Mutating a minibinder against a Desulforhabdus protein

The target is a DUF4829 domain-containing protein from Desulforhabdus, possibly a single domain of it.

Target sequence: MSLIFILLLFSVSCATINKPKNDEKSLLIAVQGFLKAMKWEEYKIASVWVAPSAKEDFWKNIDRFQGKLHLLDYEIRDIGFQNPNPTKTVLLRCRYYSTSDPELRTKTLHQKWVFSVSPEGWQVLEPDLGGFLSEQP

Starting binder sequence: MKKYRIKMIGTKKKVLEKILKDLGLDAKIKFGTKVKVTADETIIKKAKKKYKNKKVPGILDVDVNGYPVFVVFEPED

Predicted complex (target, then binder):
């Protein structure tokens, strides 16, 4: 009797934790997943978080990154969730390295994220990757 | 044994080859500038001791004969 009750409580907790929600914790998890994939240059995986409207621009920027520009570290400074706007502005401090200018550099990114229903979950509408490219000659 | 993901980024293939040899790692060099490999904690400790550079947490800034290499690492979950 008590064992079945405990299992039911555990199951409810797991479902709540695993399901993406339109809340701050879920946004943070999505942003971290995207940035981790970018840091490890696993761009197919990173693209899972990229909104369909942004995929073409994303891959265009990634093609220009390949072999030249490398994200080494990131810090999520603010995810802007207190703003009621459905598009959240995420502030990131990134450290990166360019093989054409072999110096560790820092750049602040301003990304726009939105919670989608199809596919369900947080997606980046504006990854702000073009800012890295504007610093190259 | 704790495992770490390691990424090395440099500008010269031969410099990366030397670092791999010095650390006892066997990995492919992609585009002549990049290595990704998984290694245990002992390799991370060896790299920190051998290269003794100022670093941001999780990054070693290595200079080999004037050629910079960044070694990025984190625990693999």
């Amino acid at each position: 009797m008590s064992l079945i009750f405990i299992l039911l409580l555990f199951s409810v907790s797991c479902a709540t934790i695993n399901k993406p929600k339109n809340d701050e914790k879920s946004l943070l998890i999505a942003v971290q997943g995207f940035l981790k994939a970018m840091k490890w240059e696993e761009y197919k995986i990173a693209s899972v978080w990229v909104a369909p409207s942004a995929k073409e621009d994303f891959w265009k920027n990634i093609d220009r990154f390949q072999g030249k520009l490398h994200l080494l570290d990131y810090e999520i400074r603010d995810i802007g969730f207190q703003n009621p706007n459905p598009t959240k502005t995420v502030l990131l401090r990134c450290r990166y390295y360019s093989t054409s200018d072999p110096e560790l550099r820092t750049k602040t990114l301003h990304q726009k994220w939105v919670f989608s229903v199809s596919p369900e979950g947080w997606q980046v509408l504006e990854p702000d990757l073009g800012g890295f490219l504007s610093e190259q000659p | 044994m704790k495992k770490y993901r390691i990424k090395m980024i440099g500008t010269k293939k031969k410099v990366l080859e030397k670092i791999l040899k010095d650390l006892g790692l066997d990995a492919k060099i992609k585009f002549g500038t990049k290595v990704k490999v998984t290694a245990d904690e002992t390799i991370i400790k060896k790299a920190k001791k051998k290269y003794k550079n100022k670093k941001v947490p999780g990054i070693l800034d290595v200079d080999v004969n004037g050629y910079p290499v960044f070694v990025v690492f984190e625990p693999e979950d």

All structures and binding outcomes here are computed predictions, not assay measurements.

The starting binder is the first reference, the design to beat. Its Ile9, on the first strand, lies against the target's His70 and Tyr97. What does p.Ile9Val do?

Prediction: Binding is stronger, and this variant becomes the reference. Val9 keeps both partners, while binder Phe70 gains contact with target Glu103. The smaller β-branched side chain may let the surfaces settle closer.

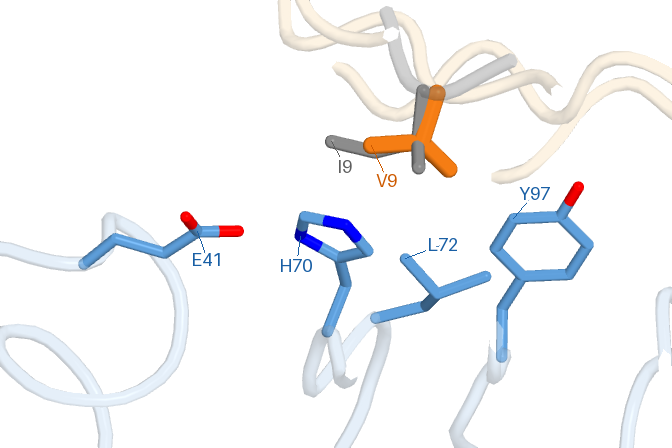
The p.Ile9Val site with target Glu41, His70, Leu72 and Tyr97, showing the old side chain in gray, the new in orange and the target's residues in blue. Throughout, dashed lines are the polar contacts of just the one model drawn; some don't hold up in repeat predictions, and the text doesn't count them.

Binder Lys7 hydrogen-bonds to the target backbone at Lys39 and Leu71, touches Trp40 and forms a salt bridge with Glu41. Binder Ile59, Phe70 and Val72 meet target Leu72, with Phe70 also reaching Tyr97, Glu103 and Leu104. How does p.Lys7His + p.Ile59Leu + p.Phe70His + p.Val72Ala fare?

Prediction: Binding is far weaker, so the reference stays. No reliable complex emerges. Histidine lacks lysine's reach and dependable charge, and the hydrophobic patch is thinned, but no single mutation can be blamed.

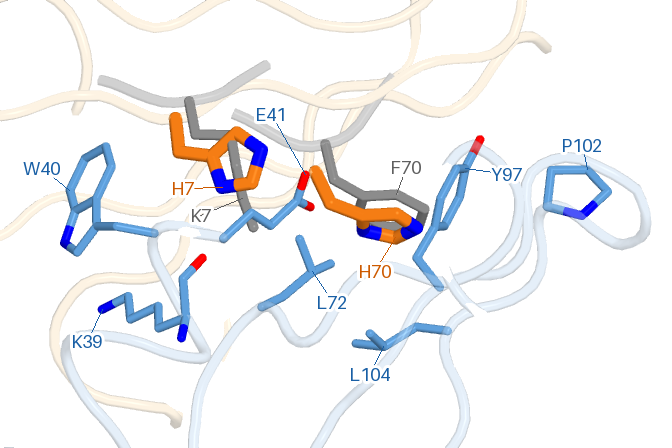
The p.Lys7His and p.Phe70His sites with target Lys39, Trp40, Glu41, Leu72, Tyr97, Pro102 and Leu104.

On the binder's third strand, Ile59 rests on target Leu72. What follows from p.Ile59Val alone?

Prediction: The mutation is predicted to impair binding and is dropped. Val59 only grazes Leu72, and binder Phe70 loses target Glu103. Valine seems too short here.

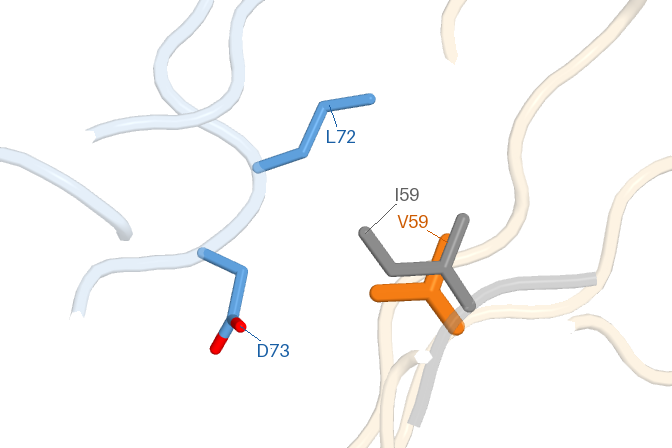
The p.Ile59Val site with target Leu72 and Asp73.

Binder Thr11, in a loop, touches target Thr99. On the second strand, binder Lys34 lies against target His70 and pairs with Glu41. What is the effect of p.Thr11Asn + p.Lys34Val?

Prediction: Binding improves, giving a new reference. Asn11 keeps Thr99 and adds a backbone hydrogen bond to Tyr97, while Val34 keeps His70 without the salt bridge. Binder Val56 and Val72 also gain target Leu104 and Lys39, respectively. The new bond or valine's liking for strands could outweigh the lost charge pair.

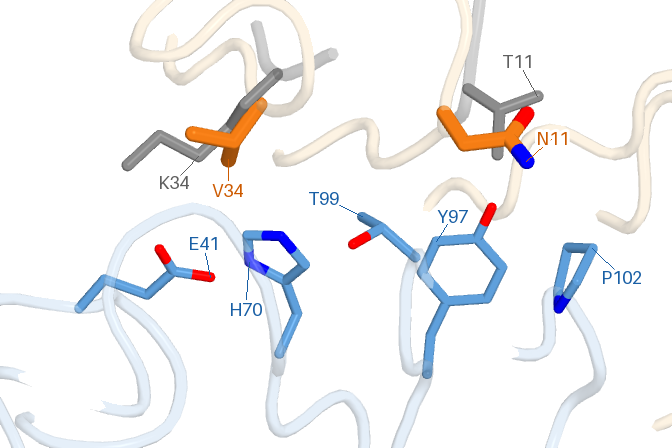
The p.Thr11Asn and p.Lys34Val sites with target Glu41, His70, Tyr97, Thr99 and Pro102.

The binder's loop residue Gly10 just brushes target Tyr97 and Thr99. What happens with p.Gly10Asn?

Prediction: Binding weakens sharply, and glycine stays. The binder cannot be placed with confidence. There may be no room for a side chain, or the loop may need glycine's backbone freedom.

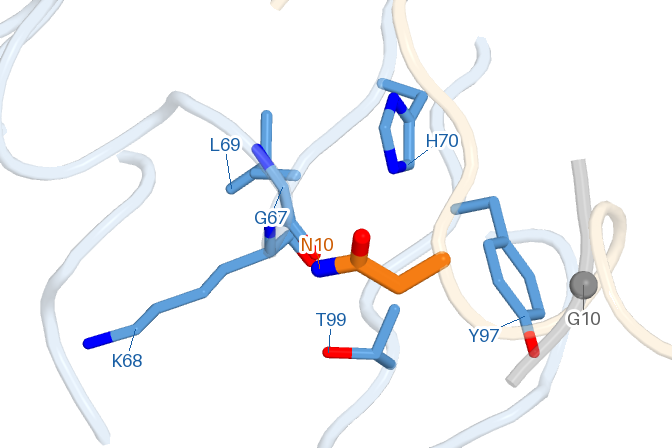
The p.Gly10Asn variant laid onto the reference pose, with target Gly67, Lys68, Leu69, His70, Tyr97 and Thr99.

Binder Phe31 covers target Gln66 and Gly67, and binder Ala39 has no lasting partner. In this reference, binder Ile59 touches target Leu104, and binder Val72 meets target Lys39 and Leu72. What about p.Phe31Glu + p.Ala39Glu + p.Ile59Val + p.Val72Phe?

Prediction: The set is predicted to impair binding severely and is discarded. Its docking is uncertain. Val59 was already unfavorable alone, and losing the ring at 31 or crowding position 72 may add to the cost.

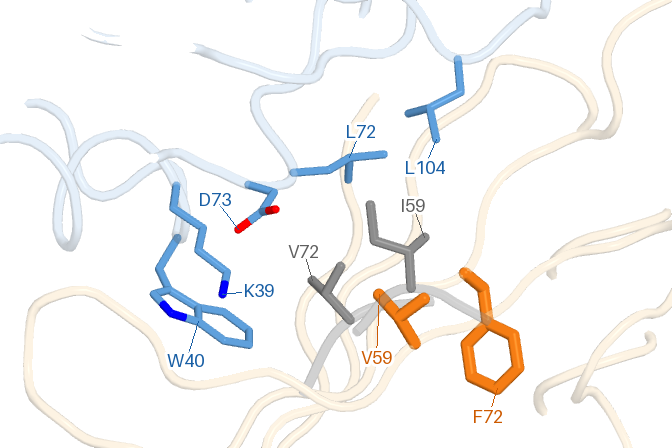
The p.Val72Phe and p.Ile59Val sites laid onto the reference pose, with target Lys39, Trp40, Leu72, Asp73 and Leu104.

Three binder residues surround target Trp40: Arg5 rests on it and pairs with Glu42, Lys36 hydrogen-bonds to its backbone, and Glu74 touches and hydrogen-bonds to it while forming salt bridges with target Lys36 and Lys39. Binder Val56 meets target Arg95 and Leu104. How does p.Arg5Tyr + p.Lys36Ala + p.Val56Met + p.Glu74Met compare?

Prediction: Binding is much weaker, and the reference holds. No dependable binding mode appears, plausibly because so much charge pairing disappears at once.

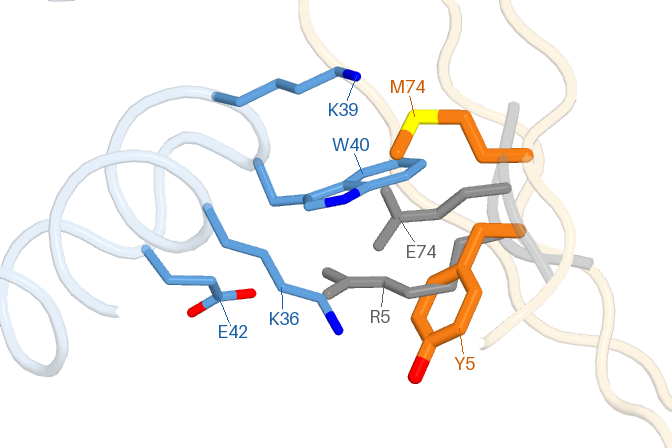
The p.Glu74Met and p.Arg5Tyr sites with target Lys36, Lys39, Trp40 and Glu42.

Binder Pro75, on the fourth strand, makes no steady target contact. What does p.Pro75Glu bring?

Prediction: Binding falls steeply, so proline is kept. The complex becomes uncertain, which the contacts do not explain. Proline's rigidity might help position the neighboring Glu74.

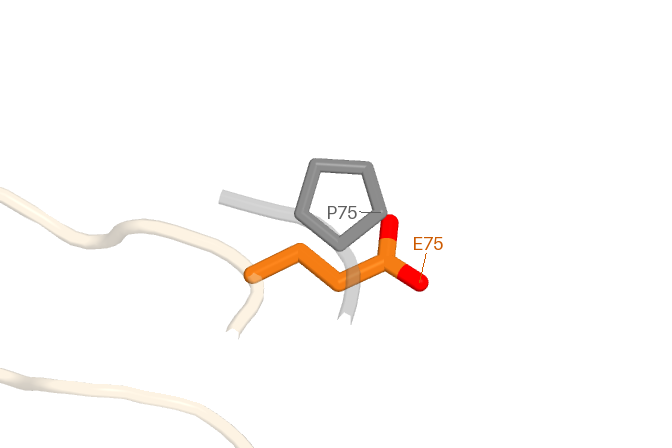
The p.Pro75Glu site laid onto the reference pose, with no target residue near enough to draw.

Binder Glu74 engages Lys36, Lys39 and Trp40 on a target helix. What results from p.Glu74Tyr?

Prediction: Binding is weaker, and the reference is unchanged. Tyr74 lies against Lys39 and Trp40 but loses the salt bridges and hydrogen bond. Binder Lys36 gains packing on Trp40, while binder Val72 leaves Lys39. Aromatic contact apparently cannot replace a carboxylate beside these lysines.

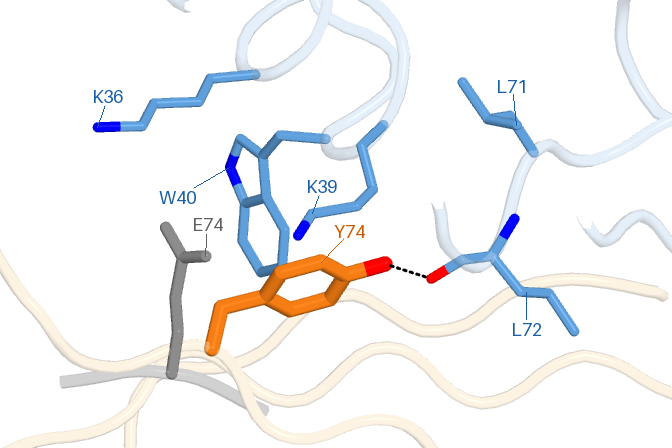
The p.Glu74Tyr site with target Lys36, Lys39, Trp40, Leu71 and Leu72.

Binder Met8, on the first strand, has no consistent target partner. How does p.Met8Ile perform?

Prediction: It is predicted to improve binding and joins the reference. Ile8 has no steady contact either. Binder Lys54 gains target Leu104 as binder Val56 and Ile59 lose it, Val56 gains target Asp73, and binder Val72 leaves target Lys39. The benefit is probably indirect, perhaps from isoleucine steadying the strand.

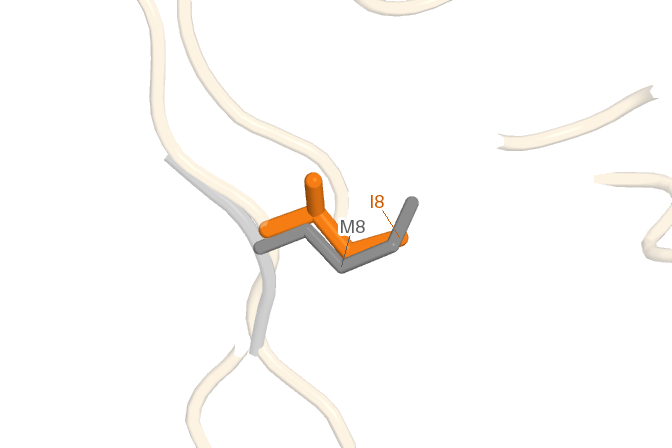
The p.Met8Ile site, with no target residue near enough to draw.

Binder Asn11 now hydrogen-bonds with target Tyr97 and Thr99 and touches Pro102. Binder Val56 meets target Asp73 and Arg95, binder Ile59 meets Leu72, and binder Phe73 skims Trp40. What comes of p.Asn11His + p.Val56Lys + p.Ile59Leu + p.Phe73Leu?

Prediction: Binding is far weaker, and none is retained. His11 adds a hydrogen bond to Tyr97 but loses the one to Thr99's backbone, and the leucines keep the old contacts. Lys56 pairs with Asp73 yet sits near the positive Arg95, and binder Arg5 nears target Lys36. Repulsion may contribute, as may binder Thr33 losing its bond to target Gly67.

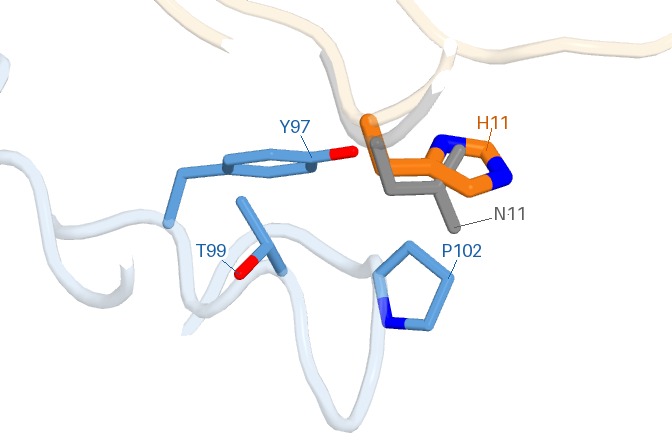
The p.Asn11His site with target Tyr97, Thr99 and Pro102.

Binder Ile6 skims target Trp40, whose backbone accepts a hydrogen bond from binder Lys36. Binder Lys54 and Pro68 touch target Leu104 and Pro102, respectively. What does p.Ile6Val + p.Lys36Leu + p.Lys54Met + p.Pro68Ala do?

Prediction: Binding strengthens, and all four enter the reference. Leu36 packs against Trp40, which Val6 still skims. Met54 has no steady partner, and Ala68 only brushes Tyr97 and Pro102. Binder Lys7 and Thr33 gain target His70, while Val56 loses Asp73. Hydrophobic cover for the tryptophan is a plausible reason, though its share is not isolated.

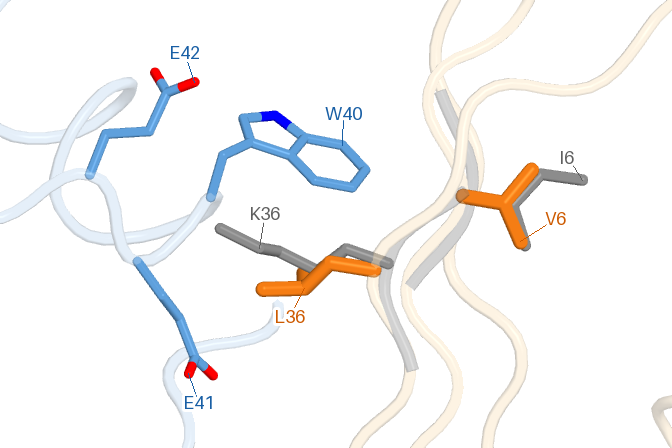
The p.Lys36Leu and p.Ile6Val sites with target Trp40, Glu41 and Glu42.

Binder Glu74 still holds target Lys36, Lys39 and Trp40, whereas the terminal Asp77 has no regular contact. What is expected of p.Glu74Leu + p.Asp77Phe?

Prediction: Binding is greatly impaired, and the pair is set aside. No convincing complex forms. Removing both acids, particularly the one paired with the lysines, is the likely cause.

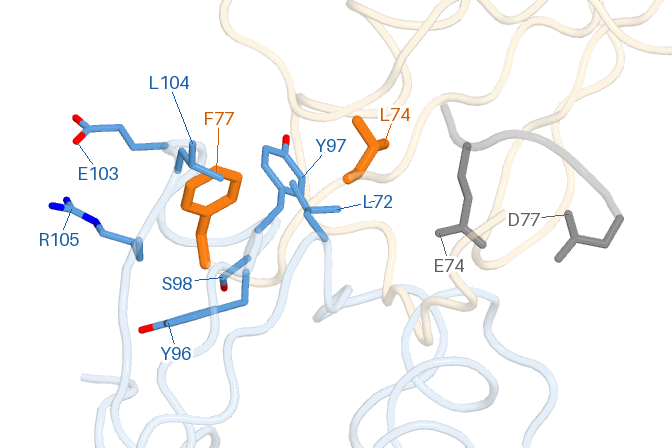
The p.Glu74Leu and p.Asp77Phe sites laid onto the reference pose, with target Leu72, Tyr96, Tyr97, Ser98, Glu103, Leu104 and Arg105.

With Leu36 now sharing target Trp40 with binder Glu74, how does p.Glu74Tyr behave in this reference?

Prediction: Binding is far weaker, so glutamate remains. Tyr74 again offers only packing on Lys39 and Trp40. Binder Asp77 picks up a salt bridge to target Lys36 and Val56 regains Leu104, but Lys7 loses Trp40 and Asn11 its bond to Thr99. The substitute salt bridge seems unable to compensate.

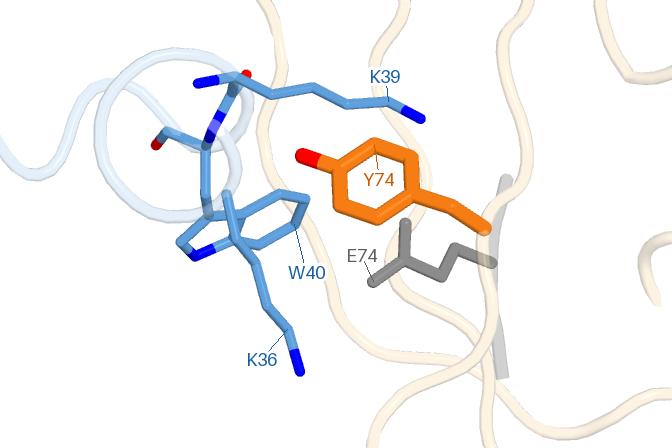
The p.Glu74Tyr site with target Lys36, Lys39 and Trp40.

Binder Phe31 lies on target Gln66 and Gly67, and binder Glu74 bridges the target's two helical lysines. What happens with p.Phe31Tyr + p.Glu74Asp?

Prediction: Binding drops heavily, and the reference stands. The binder's placement is unreliable. Aspartate keeps the charge but may fall short of its partners, or tyrosine's hydroxyl may fit poorly.

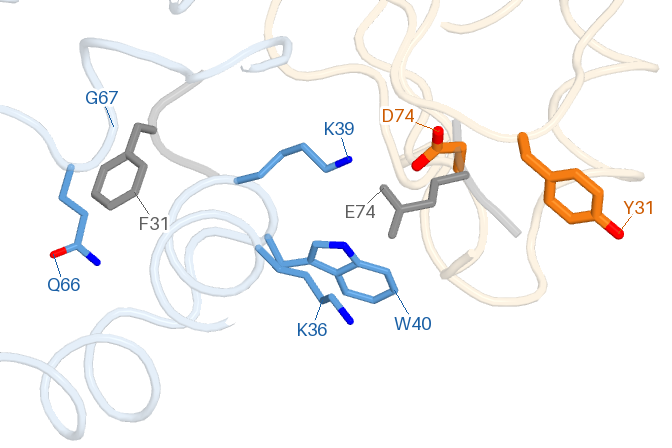
The p.Glu74Asp and p.Phe31Tyr sites with target Lys36, Lys39, Trp40, Gln66 and Gly67.

Binder Lys48, in the second helix, has no steady target contact, and the loop residue Val56 touches target Arg95. What does p.Lys48Ile + p.Val56Leu change?

Prediction: Binding is about the same, and the reference is kept. Ile48 finds no partner and Leu56 still meets Arg95, suggesting some tolerance at both sites.

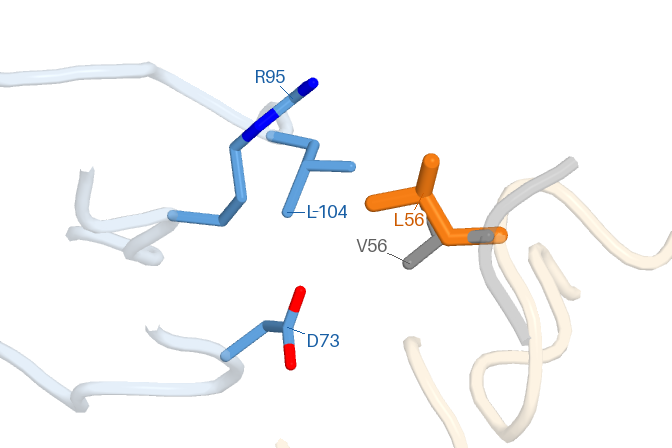
The p.Val56Leu site with target Asp73, Arg95 and Leu104.

The best design carries p.Ile6Val + p.Met8Ile + p.Ile9Val + p.Thr11Asn + p.Lys34Val + p.Lys36Leu + p.Lys54Met + p.Pro68Ala. Its interface is modelled with confidence, and its predicted binding is far stronger than the starting binder's.

Final binder sequence: MKKYRVKIVGNKKKVLEKILKDLGLDAKIKFGTVVLVTADETIIKKAKKKYKNMKVPGILDVDVNGYAVFVVFEPED

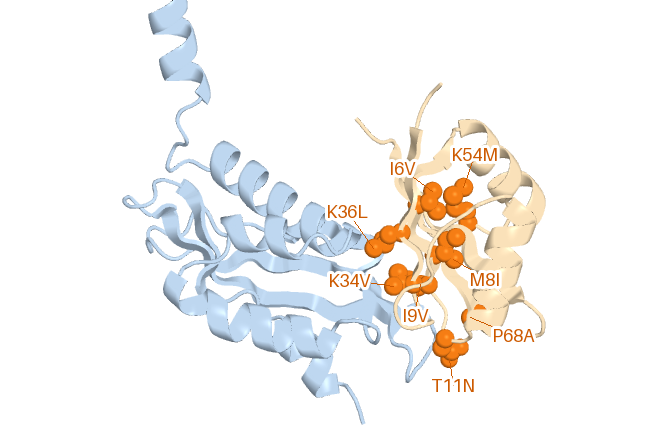
The whole final complex, with the target pale blue, the binder pale orange and side chains that differ from the start as orange spheres.

Around the target's Trp40, the predictions favor well-placed charges alongside hydrophobic cover. Binder Glu74 pairs with target Lys36 and Lys39, binder Arg5 with Glu42, and binder Lys7 with Glu41 and the nearby backbone, while Leu36 lies on the tryptophan. Every variant replacing Glu74 has weaker predicted binding, though only tyrosine is tested alone.

Over the target's His70, Leu72 and Tyr97, the predictions favor nonpolar side chains of the right size: binder Val9, Val34, Ile59, Phe70 and Val72. At the edges, binder Asn11 and Thr33 supply hydrogen bonds, Phe31 covers target Gln66 and Gly67, and valine or leucine at 56 meets target Arg95. Isoleucine at 8 is preferred over methionine despite having no steady contact.

The predictions argue against removing the charge at binder position 74, shortening Ile59, or replacing Gly10 with asparagine or Pro75 with glutamate. Less certainly, they disfavor a positive side chain beside the target's Arg95.